# Substitutions in an antibody Fv against a bacterial DUF5615 protein

An isoleucine on a short strand stood out in this site on a bacterial DUF5615 domain-containing protein, because both chains of the starting antibody Fv rested against it. All structures and binding effects described here were computed, not measured.

Target: MKIVIDESVSYGLAEILRKAGYVVISIADTSSAGKHDEEIFQTVTENNAILITRDYHFTNPLRFPPDKTGGIIYIRHGNLTSAEEIDLVQKFLSLHSYSGFSRRLVTLYKGRVKIR

Starting Fv: VH: QVQLVESGGGVVRPGRSLRLSCAASGFTFSRYAMNWVRQAPGKGLEWVAYINKDGDEKYYRDSVKGRFTISRDDSKNTLYLQMNSLRTEDTAVYYCAKGLGIGVYGDYTHYALDVWGLGTTVTVSS VL: DIVMTQSPLSLSVTPGEPASISCRSSQSLEVTPGAAAIDWYLQKPGHSPQLLIYLADFRASGVPDRFSGSGSGTEYTLKISRVEAEDVGVYYCMQGYEFPYTFGQGTKLEIK

Numbering is sequential along each chain and follows no antibody scheme. That isoleucine, target I25, met heavy I102 and light F58. Around it, CDR-H3 made backbone hydrogen bonds with target S26 and A28, CDR-H1 reached the loop at target T30, and CDR-L2 spanned target K2 and the helix bearing target Q42, E46 and N47.

## 1. Light Y54G

The first step removed the ring of light Y54, a framework residue that grazed target I25, T43 and N47. With Y54G, the predicted association deteriorated, and the starting design remained the current lead. No reliable pose emerged. The tyrosine may have supported neighboring CDR-L2 more than its faint contacts suggested.

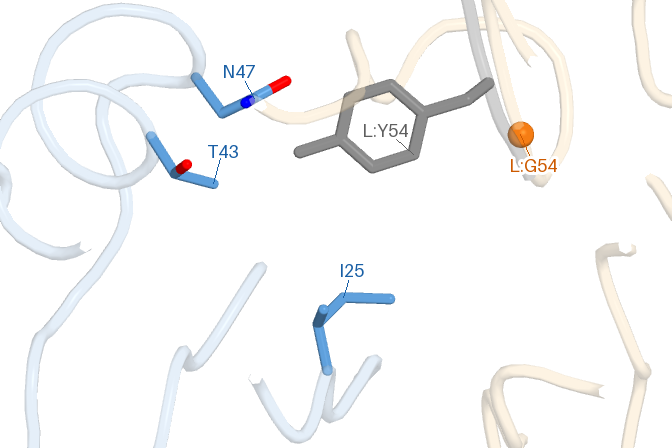
Light Y54G beside target I25, T43 and N47, with the old side chain gray, the new one orange and target residues blue. The close-ups each come from a single predicted structure, whose polar contacts are dashed; the text goes by what most predictions agree on, which may be fewer bonds.

## 2. Light A60P

Proline replaced light A60, which brushed target E46 from CDR-L2. The substitution was computed to be unfavorable and was dropped. The complex could not be modelled with confidence. Proline restricts the backbone and lacks an amide hydrogen, so it may have distorted the loop.

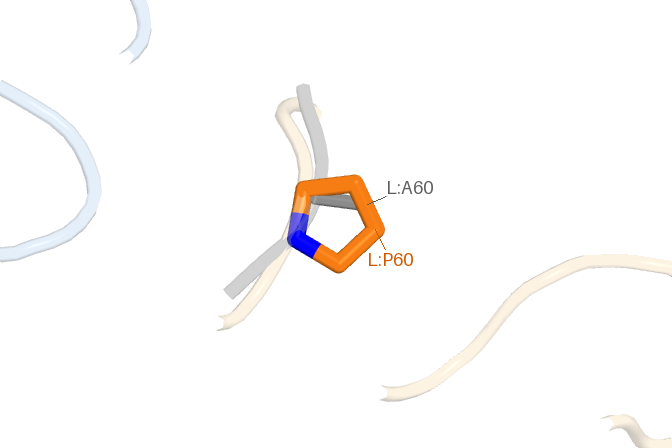
Light A60P, with no target residue near enough to draw.

## 3. Heavy G103R

Heavy G103 in CDR-H3, hydrogen-bonded backbone to backbone with target S26, became arginine. Introducing G103R increased the predicted affinity, and this variant became the current lead.

The arginine kept that bond without adding contacts of its own. Heavy Y105 gained packing against target A14, while heavy Y32 lost its packing on target T30 and heavy V104 its bond to target R18. Replacing a flexible glycine may have steadied the loop, though the contacts offered no clear explanation.

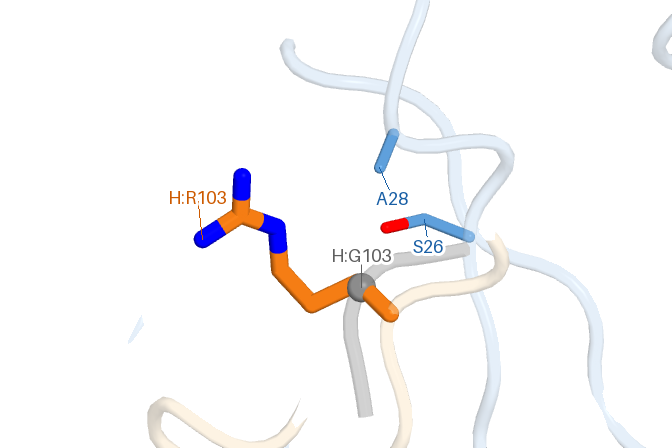
Heavy G103R with target S26 and A28.

## 4. Heavy Y105I and light Y54H

Heavy Y105 in CDR-H3, which lay against target A14, E15 and R18 and shared a backbone hydrogen bond with target V24, became isoleucine. Light Y54, just reaching target T43 and N47, became histidine. With both substitutions, the modelled association deteriorated sharply, and neither was kept. No dependable pose was found, and the loss of either tyrosine, or both, could have been responsible.

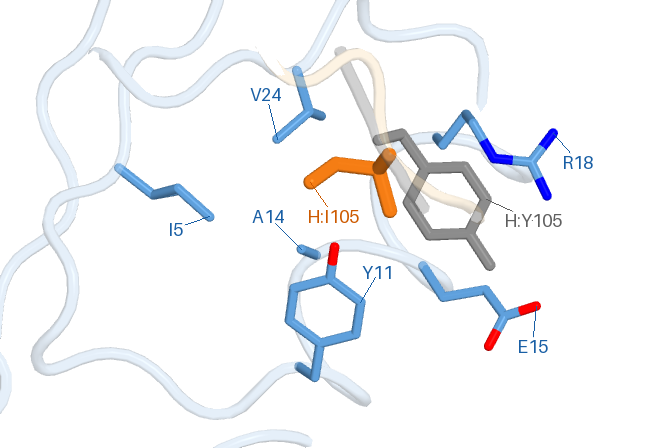
Heavy Y105I with target I5, Y11, A14, E15, R18 and V24.

## 5. Heavy Y105M

Heavy Y105, with those same helix and strand contacts, was changed alone to methionine. The predicted effect was unfavorable, so the tyrosine stayed. Methionine only skimmed target E15 and R18, although heavy V104 regained its bond to target R18. The flexible side chain may have replaced the ring's packing poorly, with too little compensation nearby.

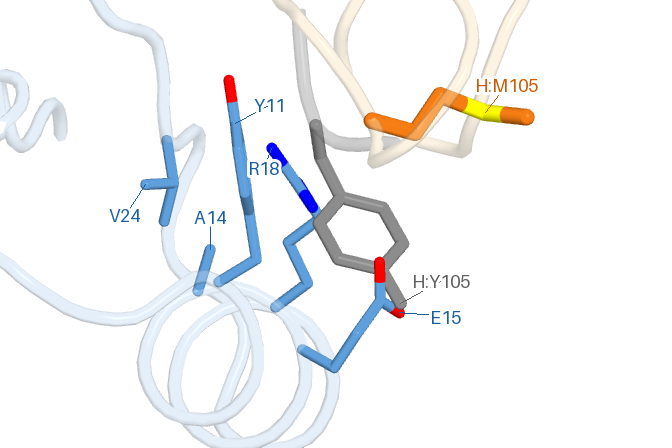
Heavy Y105M with target Y11, A14, E15, R18 and V24.

## 6. Heavy R31K

Lysine replaced heavy R31, a CDR-H1 residue hydrogen-bonded to the backbone of target T30. Introducing R31K left the predicted affinity about the same, and the current lead stood. The lysine formed a salt bridge with target D29, and heavy Y32 again leaned on target T30. One polar contact seemed to have been traded for another of similar worth.

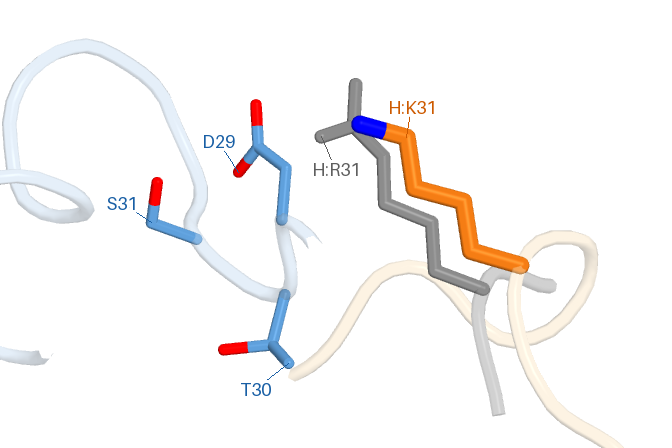
Heavy R31K with target D29, T30 and S31.

## 7. Heavy I102M

Heavy I102, seated against target I25 from CDR-H3, became methionine. With I102M, the computed association weakened greatly, and the substitution was discarded. The Fv could not be placed reliably. Both residues are hydrophobic, so the stiffer, β-branched shape of isoleucine probably mattered beside the target strand.

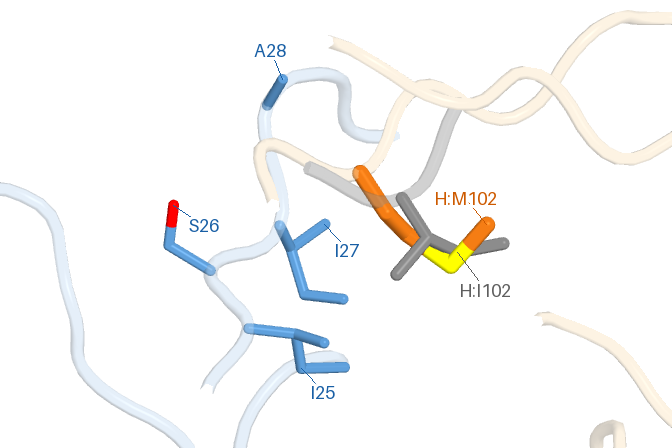
Heavy I102M with target I25, S26, I27 and A28.

## 8. Heavy R31I

This step put isoleucine in place of heavy R31, still bonded to the target T30 backbone. The prediction was unfavorable, and arginine was retained. No trustworthy pose resulted. Unlike arginine or lysine, isoleucine offers neither charge nor a side-chain hydrogen bond, which likely made it a poor partner for this polar loop.

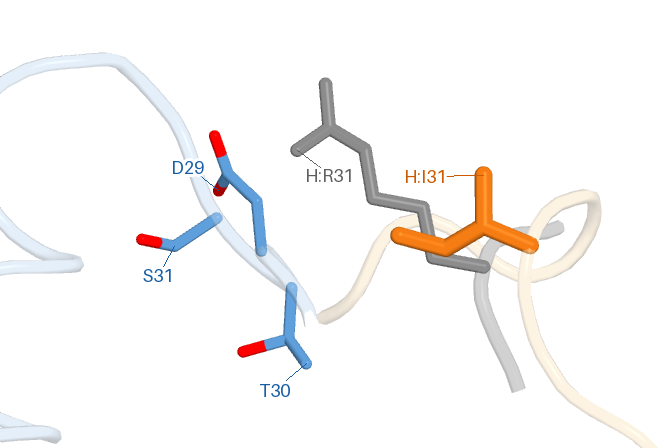
Heavy R31I with target D29, T30 and S31.

## 9. Light F58W

Light F58 in CDR-L2, nestled among target K2, V23, I25 and N47, was enlarged to tryptophan. Introducing F58W raised the predicted affinity, and the substitution joined the current lead.

The indole gave up target V23 but kept the other partners and reached target V4 and T43, while light S61 settled against target Q42. The broader ring probably filled the space between the target's strands and helix more completely.

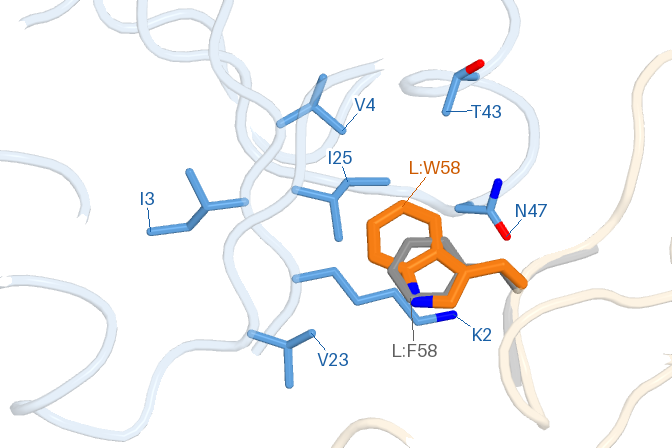
Light F58W with target K2, I3, V4, V23, I25, T43 and N47.

## 10. Heavy Y105S

Serine replaced heavy Y105, which now rested on target A14 and R18 and retained its backbone bond to target V24. With Y105S, the modelled association seemed to hold, and the current lead was unchanged.

Serine made only glancing contact with target Y11, E15 and R18, and light S61 lost its packing on target Q42. However, the backbone of heavy G106 gained a hydrogen bond to target E15. A small polar residue may have let the loop compensate in a way methionine had not, though the two were tried in different leads.

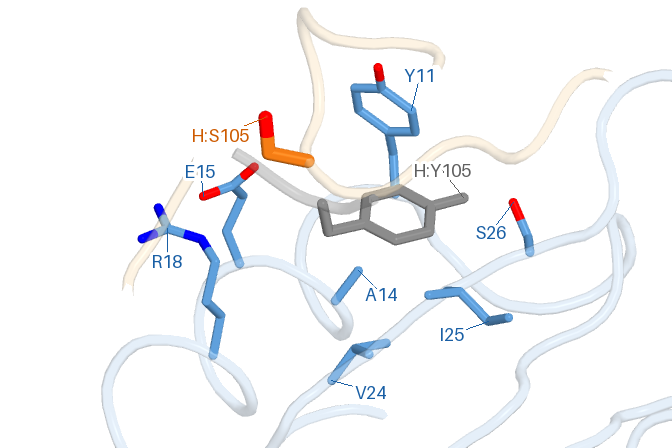
Heavy Y105S with target Y11, A14, E15, R18, V24, I25 and S26.

## 11. Heavy R31K and heavy Y32A

Heavy R31 became lysine and heavy Y32 alanine. Both had pressed against target T30, and the arginine had also bonded to its backbone. The pair was predicted to be favorable and was carried forward.

Lysine lay against target T30 and S31, while alanine scarcely reached target S31. Removing the ring may have let CDR-H1 sit closer. R31K alone had been neutral in an earlier lead, but Y32A was never tried separately, so the gain could be assigned only to the pair.

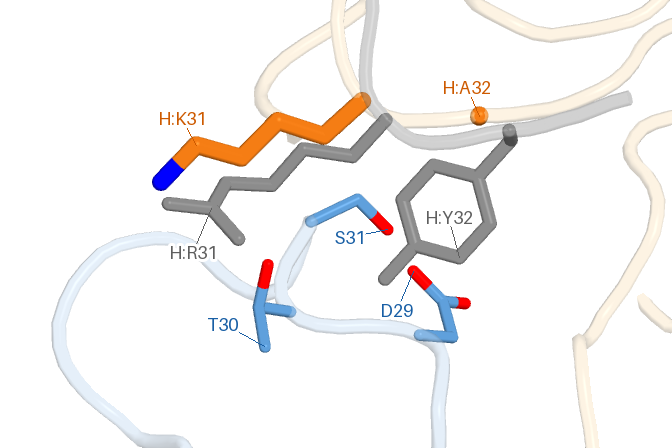
Heavy R31K and Y32A with target D29, T30 and S31.

## 12. Heavy F27Y and light W58D

Heavy F27 in CDR-H1, touching target S31, became tyrosine. Light W58, surrounded by target K2, V4, I25, T43, N47 and A49, became aspartate. Introducing both greatly decreased the predicted affinity, and they were set aside. No credible pose remained. Swapping a large ring for a small charged group on a partly hydrophobic surface was a plausible cause, but F27Y could not be excluded.

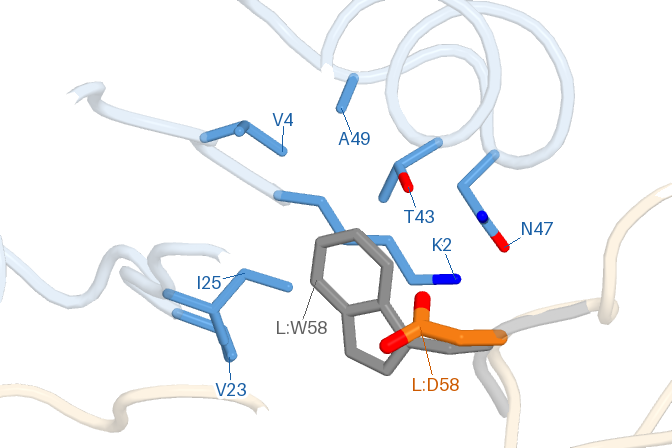
Light W58D laid onto the earlier design's pose, with target K2, V4, V23, I25, T43, N47 and A49.

## 13. Light G96L

Light G96 in CDR-L3, which had no consistent contact with the target, became leucine. With G96L, the predicted association improved, and the variant became the current lead.

Leucine made no lasting target contact either. Heavy K98 gained a hydrogen bond to target T30, and light W58 lost touch with target A49. The effect was probably indirect, perhaps through packing within the Fv that positioned CDR-H3.

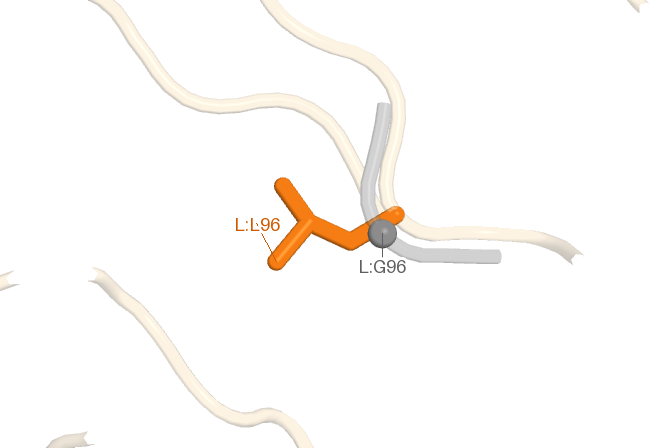
Light G96L, with no target residue near enough to draw.

## 14. Heavy G101V

Valine replaced heavy G101 in CDR-H3, whose backbone paired with that of target A28. The substitution had no appreciable computed effect and was not adopted. Valine preserved the bond and added packing against target A28, suggesting that this position contributed mainly through its backbone.

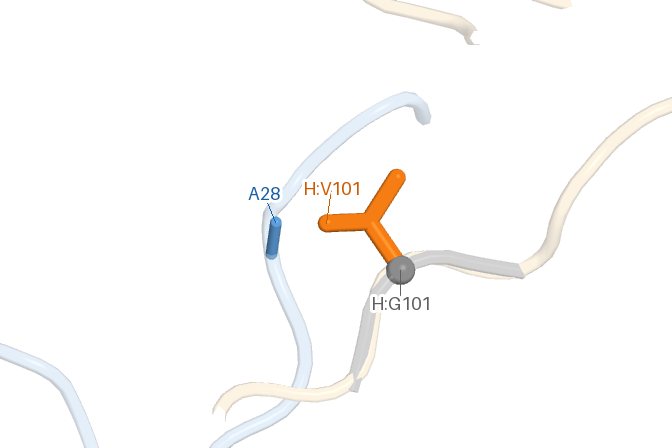
Heavy G101V with target A28.

## 15. Heavy L100M and light D57R

Heavy L100 in CDR-H3, marginally in contact with target I27, became methionine. Light D57 in CDR-L2, which held target K2 by a salt bridge and a backbone hydrogen bond, became arginine. Introducing the pair lowered the predicted affinity steeply, and the current lead stood. The pose was too uncertain to interpret. Placing a positive charge beside target K2 may have caused repulsion, although neither substitution was tested alone.

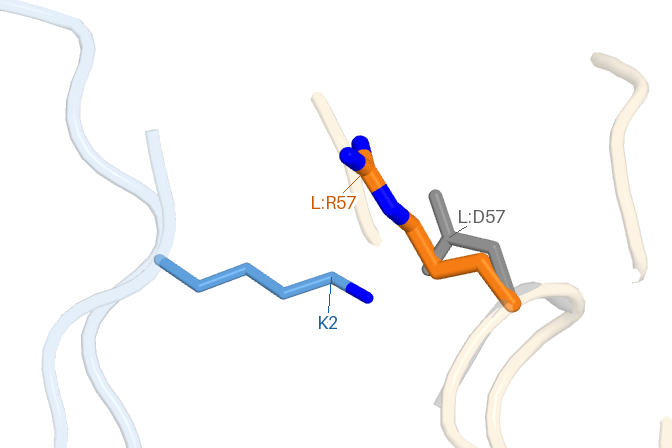
Light D57R laid onto the earlier design's pose, with target K2.

## The final design and what the predictions favored

The best design came from step 13 and carried heavy R31K, Y32A and G103R with light F58W and G96L. Its predicted binding was far better than that of the starting Fv, and its interface was modelled with confidence.

Final Fv: VH: QVQLVESGGGVVRPGRSLRLSCAASGFTFSKAAMNWVRQAPGKGLEWVAYINKDGDEKYYRDSVKGRFTISRDDSKNTLYLQMNSLRTEDTAVYYCAKGLGIRVYGDYTHYALDVWGLGTTVTVSS VL: DIVMTQSPLSLSVTPGEPASISCRSSQSLEVTPGAAAIDWYLQKPGHSPQLLIYLADWRASGVPDRFSGSGSGTEYTLKISRVEAEDVGVYYCMQLYEFPYTFGQGTKLEIK

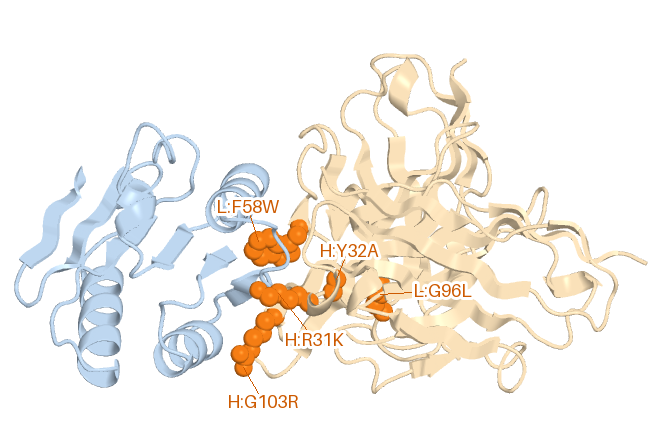
The whole final complex, with the target pale blue, the binder pale orange and side chains that differ from the start as orange spheres.

The predictions favored a closely fitted hydrophobic center around target I25: isoleucine at heavy 102 and a large aromatic at light 58, preferably tryptophan. Complementary charges flanked it, with light D57 meeting target K2 and light R59 meeting target E46.

CDR-H3 followed the target backbone through heavy 101, 103 and 105. Heavy 101 accepted glycine or valine, and heavy 103 did better with arginine than glycine. Heavy Y105 ended among target I5, Y11, A14, V24 and I25, although serine had been tolerated earlier. Near target T30, the predictions favored a long basic side chain at heavy 31, best as lysine alongside alanine at heavy 32. Behind the interface, they preferred leucine to glycine at light 96.

They argued against methionine at heavy 102 or 105, isoleucine at heavy 31, glycine at light 54 and proline at light 60. On the weaker evidence of paired substitutions, they also argued against an acid at light 58 or a positive charge at light 57.